Nanobody variants against the DAC domain of Clostridium botulinum DisA

This site on the DAC domain of the DNA integrity scanning protein DisA, from Clostridium botulinum, posed a mixed chemical problem. A helix rich in leucine and methionine lay beside a strand with free backbone hydrogen-bonding groups, and charged residues bordered both. A binder had to cover the greasy surface while accommodating the polar groups around it.

Target sequence: DKELMNILKIMAPGTPLREGLENILRAKTGGLLILGDSDQILKLVDGGFKINSEYSPSYVYELAKMDGSIVLSSDLKKILCANAQLIPDSSIPTFETGTRHRTADRVAKQTGAIVIAISQRRNIITVYKGGIKYVLRDS

Starting nanobody sequence: QLQLVESGGGLVQAGGSLRLSCTASGSTKIMGWFRQGPGKEREFVASIKTSDGETYYVDSVKGRFTISRDNAKNTLYLQMNSLKSEDTAVYYCAALTRSGRIVSLHWGKGTRVTVSS

Here is the predicted structure of the unmutated complex.
Amino acid sequence: DKELMNILKIMAPGTPLREGLENILRAKTGGLLILGDSDQILKLVDGGFKINSEYSPSYVYELAKMDGSIVLSSDLKKILCANAQLIPDSSIPTFETGTRHRTADRVAKQTGAIVIAISQRRNIITVYKGGIKYVLRDS
Amino acid sequence: QLQLVESGGGLVQAGGSLRLSCTASGSTKIMGWFRQGPGKEREFVASIKTSDGETYYVDSVKGRFTISRDNAKNTLYLQMNSLKSEDTAVYYCAALTRSGRIVSLHWGKGTRVTVSS
Repeated sequence: DKELMNILKIMAPGTPLREGLENILRAKTGGLLILGDSDQILKLVDGGFKINSEYSPSYVYELAKMDGSIVLSSDLKKILCANAQLIPDSSIPTFETGTRHRTADRVAKQTGAIVIAISQRRNIITVYKGGIKYVLRDS
Repeated sequence: QLQLVESGGGLVQAGGSLRLSCTASGSTKIMGWFRQGPGKEREFVASIKTSDGETYYVDSVKGRFTISRDNAKNTLYLQMNSLKSEDTAVYYCAALTRSGRIVSLHWGKGTRVTVSS
């Protein structure tokens, strides 16, 4: 229940994080974001551009136009890199069918991080943490 | 699709009281209230677990606000007493539903509370 409440809080509309995710969704570019900068997370990150800038909803909107993923610091205040490939252990099971969502689920299971997949096709934002899939619903 | 409808907002003088309601169209696991003041980020206010009634509050409202739920009506309440100008915000109902390993997060459209001095 503490984890459920934490996800509800950080994903609430009107937070800077949620504003960025909504911008990406409306832009119909899709997206993949990892919240966390532990060594375990950074070991899965391949390539991309080093950003190291203050988090901004407009920045993640622009960065999501590139393929790959965006890595945010654990405190959600910085964008660490963009256009990065995430390479989780392929033996980690997942029930997801699309590559982006399969990667997100596996990375979340492997690292314990919150991983966010944005599907322009389905017009939904999905959050993965600890084997649980959190789907954001608009009113 | 779960729908959340808030009501009960309005204008109230500092020191006064107001009760907000939120009706959910279906079963929920957790319900709660968030608020967003002018020029501020949305913040958590209070939550209640449907199964056992366990409550959580942000420190700034403890002792003044009481969250409760009417199981029969699927209605969440927030009793706000000793209101301060800092409590001025749009208040949003939130709910969490769960089916196995899939959790859905829902937010209402909000109800405005203005506390005048």

All structures and binding effects described here were predicted by computation, and none was measured. Numbering runs sequentially along each chain and follows no antibody scheme.

In the starting model, the nanobody's third binding loop, CDR3, paired with the target backbone from K133 to R137. Its framework residues F34, F44 and W107 covered the target's first helix, while CDR1 and CDR2 approached the N-terminus. Each candidate was made from the running best and compared with it.

1. I102→V, in CDR3, was predicted to leave binding about the same. Isoleucine had only grazed target K133 and V135, and the smaller valine rested against K133. The extra carbon of isoleucine appeared dispensable, and the starting design remained the running best.

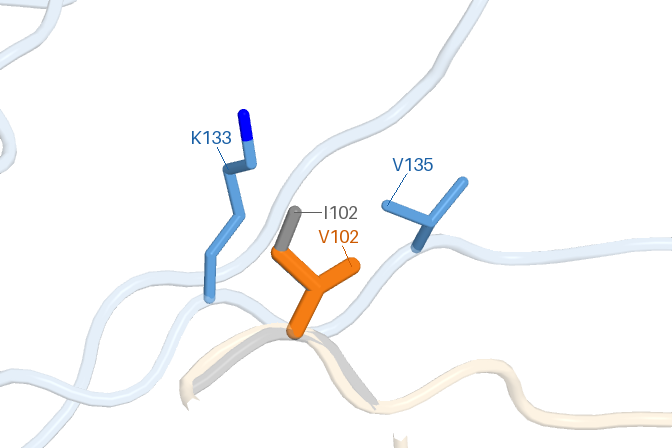
I102→V beside target K133 and V135, with the old side chain in gray, the new one in orange and target residues in blue. These views use one predicted model apiece and draw its polar contacts as dashes; some don't hold up in repeat predictions, and the text doesn't count them.

2. K29→Y, in CDR1, was predicted to improve binding. Lysine had lain against target L4, and tyrosine kept that contact while adding a hydrogen bond to target D1. Either the new side chain or the removal of lysine could have been responsible, which this comparison alone could not settle. Y29 was carried forward.

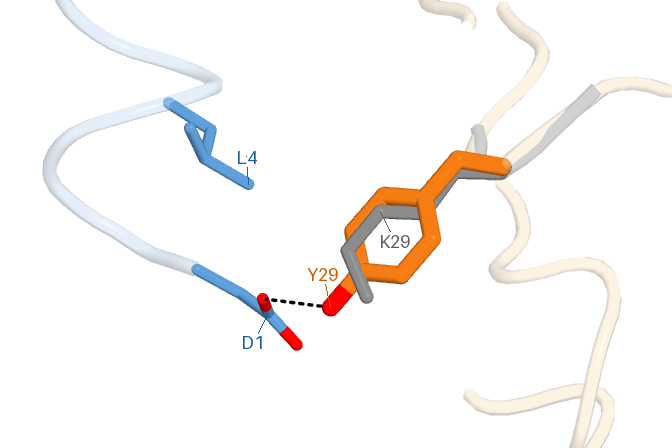
K29→Y with target D1 and L4.

3. With S104→Y, in the paired stretch of CDR3, the candidate was predicted to bind far more weakly. Serine's hydrogen bond to target R137 gave way to ring packing against V135 and R137. Contacts also shifted elsewhere, with binder Y29 leaving target L4 and binder S47 leaving target M5. The bulky ring may have changed how the whole nanobody sat, and it was not kept.

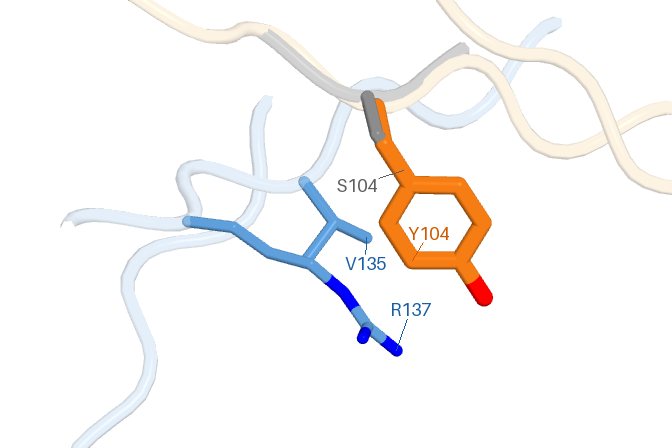
S104→Y with target V135 and R137.

4. S104→E, at the same position, was predicted to improve binding. In place of serine's hydrogen bond, glutamate lay along target R137 and formed a salt bridge with it. A flexible, negatively charged side chain probably suited the arginine without disturbing the surrounding interface. This candidate, carrying Y29 and E104, became the running best.

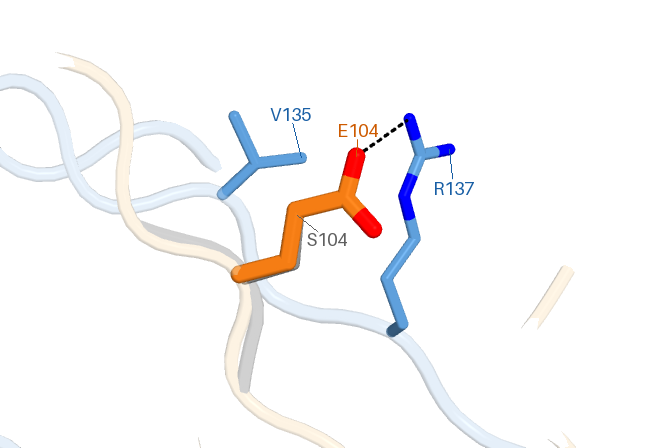
S104→E with target V135 and R137.

5. Y29→H made no appreciable difference to predicted binding. Histidine only brushed target D1 and L4, giving up tyrosine's hydrogen bond and packing, while neighbouring binder I30 picked up contact with L4. This suggested that the hydrogen bond was not essential to the earlier gain. Y29 stayed.

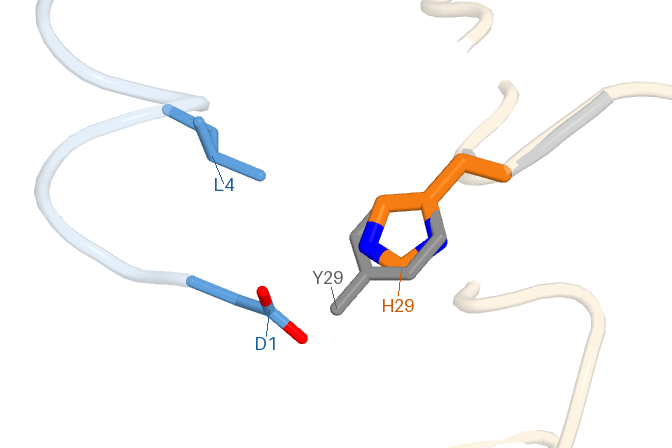
Y29→H near target D1 and L4.

6. Y29→K, which restored the starting residue, was predicted to impair binding. Lysine still touched target L4 but made no hydrogen bond to D1, and binder L96 lost contact with target L8. Since histidine had lost the same bond without penalty, lysine itself seemed unfavorable, perhaps because the binder already presented a positive charge, K49, to this region. The edit was dropped.

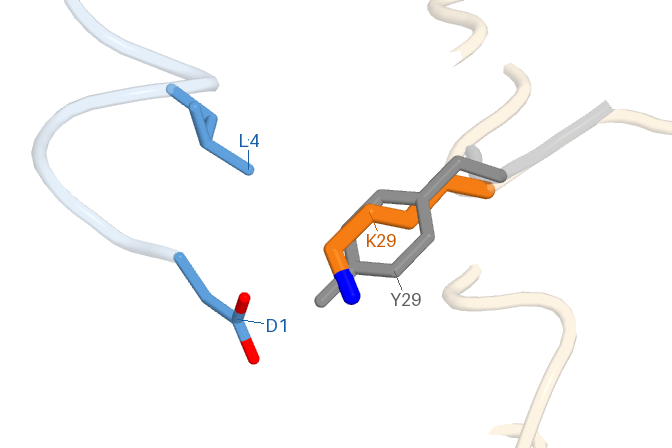
Y29→K near target D1 and L4.

7. The I102→G candidate was predicted to bind much more weakly and was set aside. No reliable model of the complex emerged, so there were no new contacts to compare with isoleucine's light touch on target K133 and V135. Isoleucine and valine both favor an extended backbone, and flexible glycine may have loosened the CDR3 strand.

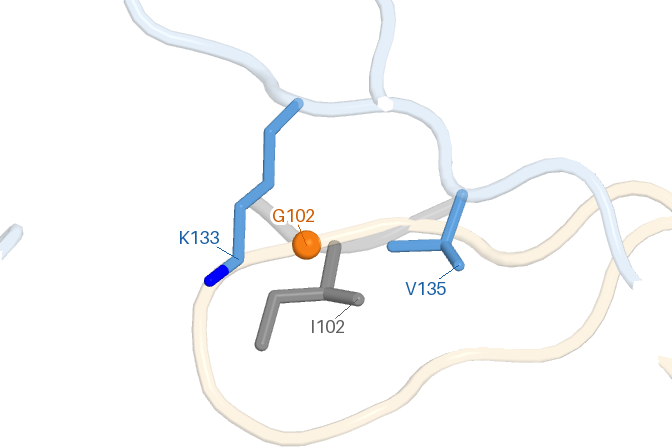
I102→G with target K133 and V135.

8. R101→I, in CDR3, left predicted binding essentially unchanged. Arginine's contact with target F95 disappeared, but the main-chain hydrogen bond to target K133 survived. Neither that side-chain contact nor the positive charge appeared necessary. The running best kept R101.

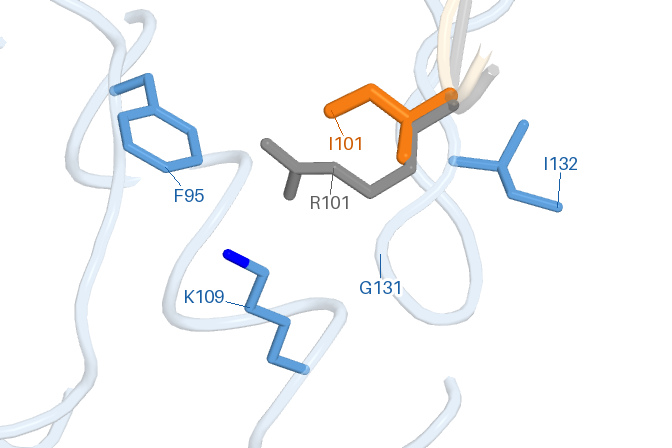
R101→I with target F95, K109, G131 and I132.

9. L105→F, in CDR3, was predicted to impair binding severely. Leucine had sat between target L8 and L136, where helix met strand. Phenylalanine kept those contacts and the backbone bonds to V135 and R137, and also reached target L4, I7 and Y134. However, binder I30 and S47 lost target M5, and binder V103 lost target I132. The larger ring may have wedged the surfaces apart despite touching more residues, and L105 stayed.

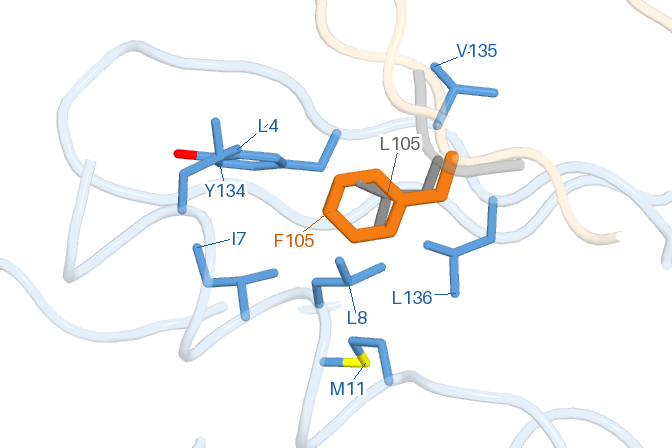
L105→F among target L4, I7, L8, M11, Y134, V135 and L136.

10. With R101→S, the nanobody was predicted to bind slightly more weakly. Serine retained the backbone bond to target K133 and lost the contact with F95, just as isoleucine had, so the contacts did not explain the difference. A small polar residue may have supported the loop's shape less well. The edit was not kept.

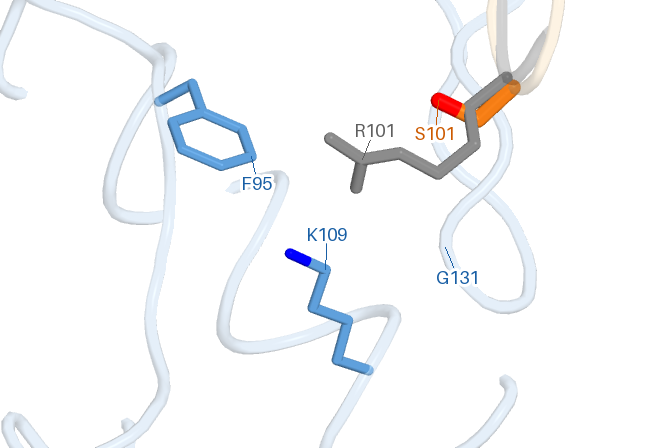
R101→S with target F95, K109 and G131.

11. K49→R, in CDR2, was predicted to bind about as tightly as the running best. Lysine had both lain against target D1 and formed a salt bridge with it, and arginine preserved the bridge. Either positive side chain seemed able to serve here, and K49 was retained.

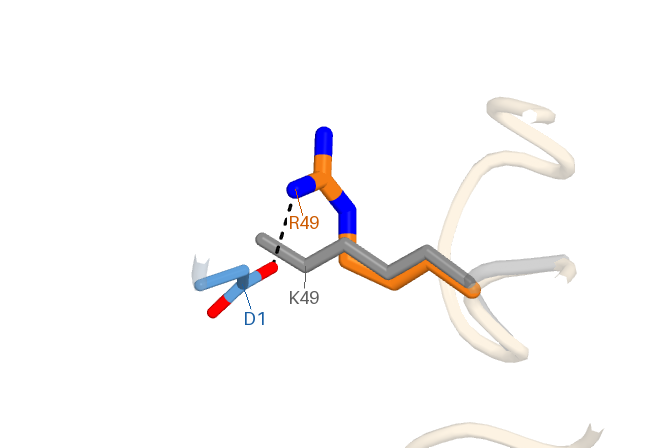
K49→R beside target D1.

12. For K49→W, the prediction was much weaker binding. Tryptophan pressed against target D1 and L4 but could not form the salt bridge, and binder Y29 also lost its hydrogen bond to D1. Added nonpolar contact was apparently a poor exchange for leaving the aspartate without those partners. The running best stood.

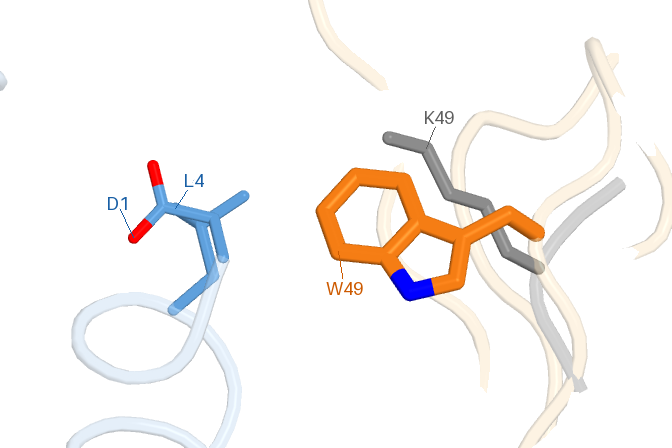
K49→W beside target D1 and L4.

13. I30→Y, in CDR1, was predicted to impair binding. Isoleucine had touched target M5, whereas tyrosine spread over D1, L4 and M5 and hydrogen-bonded to D1. Binder Y29 lost its own bond to D1, though that loss had been tolerated before. Crowding near the start of the target helix was a possible cause, and I30 stayed.

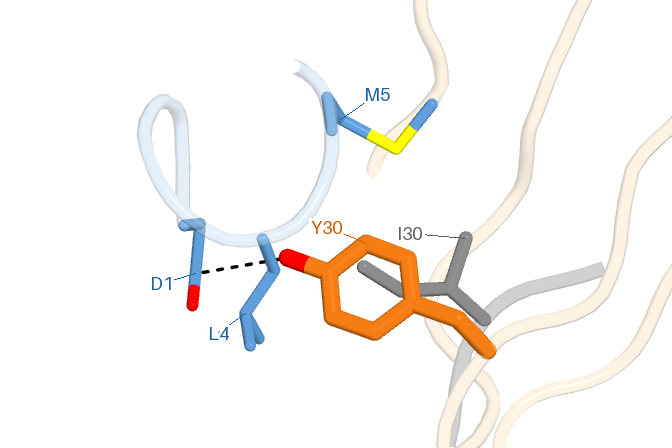
I30→Y with target D1, L4 and M5.

14. The R101→D candidate was predicted to bind more weakly and was not carried forward. Again the backbone bond to target K133 remained and the F95 contact went. The penalty therefore probably came from aspartate itself, which is short, negatively charged and poorly suited to strand conformations.

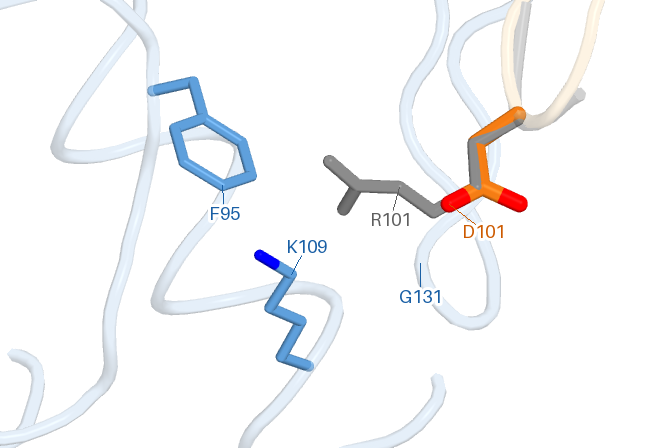
R101→D with target F95, K109 and G131.

15. R101→L had little effect on predicted binding. Leucine held the main-chain bond to target K133 without reaching F95, and some contacts along the target helices rearranged. Like isoleucine, it suggested that a sizeable nonpolar side chain could stand in for arginine. The running best was unchanged.

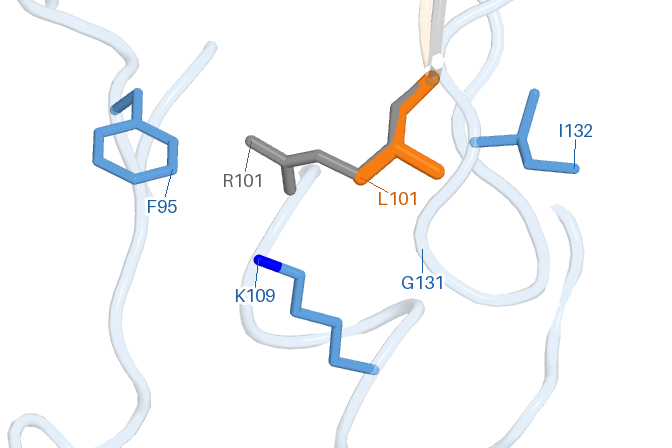
R101→L with target F95, K109, G131 and I132.

16. K49→E was predicted to impair binding greatly. The salt bridge to target D1 vanished, glutamate found no stable partner on the target, and binder Y29 lost its bond to D1. Repulsion between the two acidic groups was a likely contributor. Together with the arginine and tryptophan candidates, this pointed to a need for positive charge, and K49 stayed.

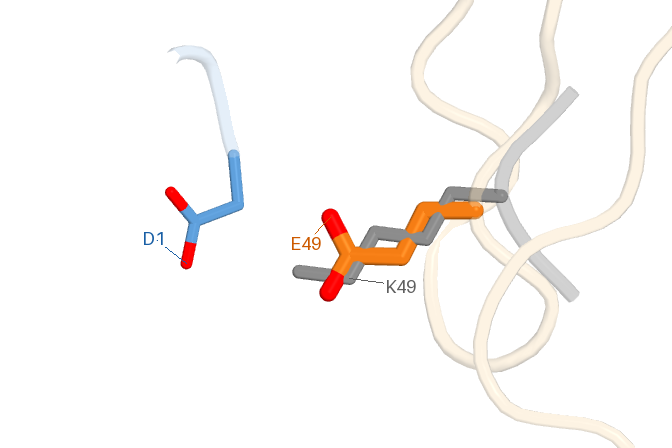
K49→E beside target D1.

17. After R101→K, predicted binding was about the same. Lysine preserved the charge and the backbone bond to target K133, but not the contact with F95. The residues tolerated here all had substantial hydrocarbon portions, which may have mattered more than positive charge. R101 remained in place.

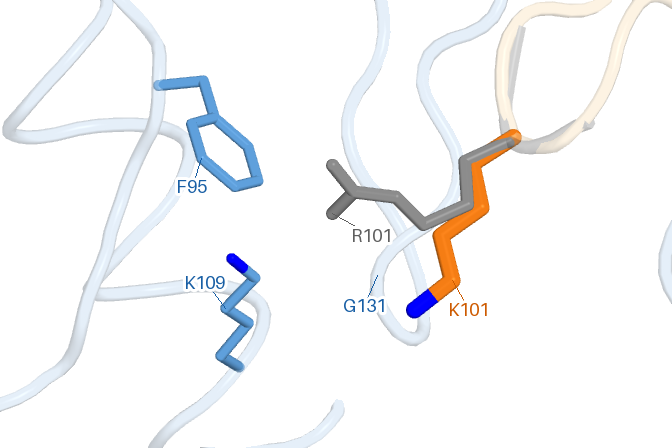
R101→K with target F95, K109 and G131.

18. With H106→F, at the end of CDR3, the candidate was predicted to bind more tightly. Both rings lay against target R137, so the contacts alone did not account for the gain. Phenylalanine may have offered a better face for the arginine to stack on, or been easier to bury than polar histidine. F106 joined Y29 and E104 in the running best.

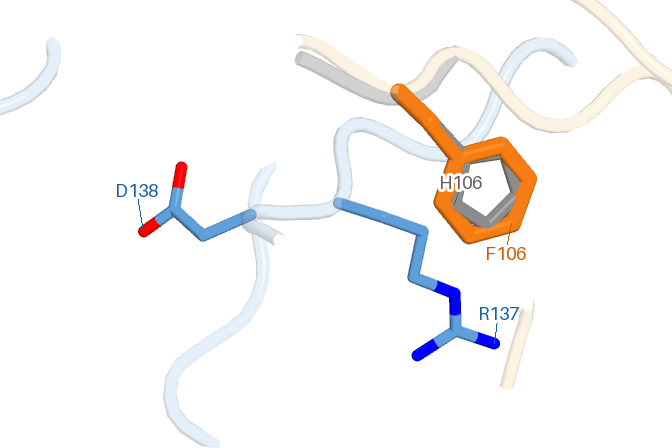
H106→F with target R137 and D138.

19. Y29→D was predicted to leave binding roughly unchanged. Tyrosine's hydrogen bond to target D1 and its packing against L4 were lost, and aspartate made no lasting contact with the target. This supported the inference that removing lysine had mattered more than any contact tyrosine made. Y29 was retained.

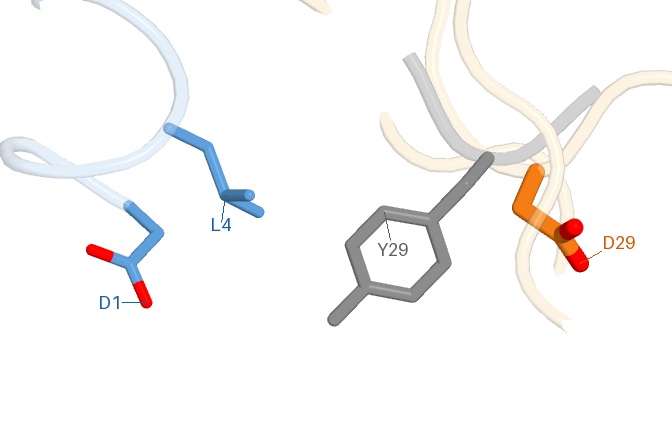
Y29→D near target D1 and L4.

The best design overall was candidate 18, which combined K29→Y, S104→E and H106→F. It was predicted to bind far more tightly than the starting nanobody, and its interface was modelled with confidence.

Final nanobody sequence: QLQLVESGGGLVQAGGSLRLSCTASGSTYIMGWFRQGPGKEREFVASIKTSDGETYYVDSVKGRFTISRDNAKNTLYLQMNSLKSEDTAVYYCAALTRSGRIVELFWGKGTRVTVSS

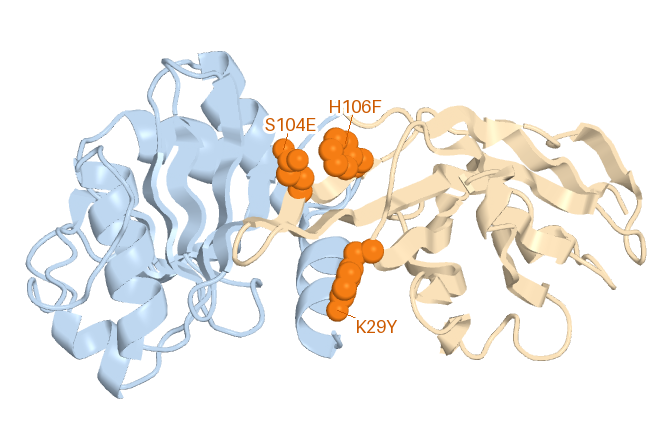
The final complex, with the target in pale blue, the binder in pale orange and the side chains that differ from the start as orange spheres.

Against this target, the predictions favored a binder that paired with the exposed strand and covered the adjacent helix. Binder residues 101, 103 and 105 supplied backbone hydrogen bonds to target K133, V135 and R137. Binder I30, F34, F44, L105 and W107 provided nonpolar cover around target M5, L8 and A12, although of these only I30 and L105 were varied. At the borders, the predictions favored complementary charges, with lysine or arginine at binder position 49 for target D1 and glutamate at 104 for target R137. Phenylalanine at 106 was preferred to histidine against the same arginine.

Other binder positions allowed more choice. Position 29 accepted tyrosine, histidine or aspartate, position 101 accepted arginine, lysine, isoleucine or leucine, and position 102 accepted isoleucine or valine. The predictions argued against lysine at 29, loss of the positive charge at 49, glycine at 102, and aspartate or, more mildly, serine at 101. They also disfavored the aromatic residues tried at 30, 104 and 105, each of which touched more of the target yet was predicted to weaken binding.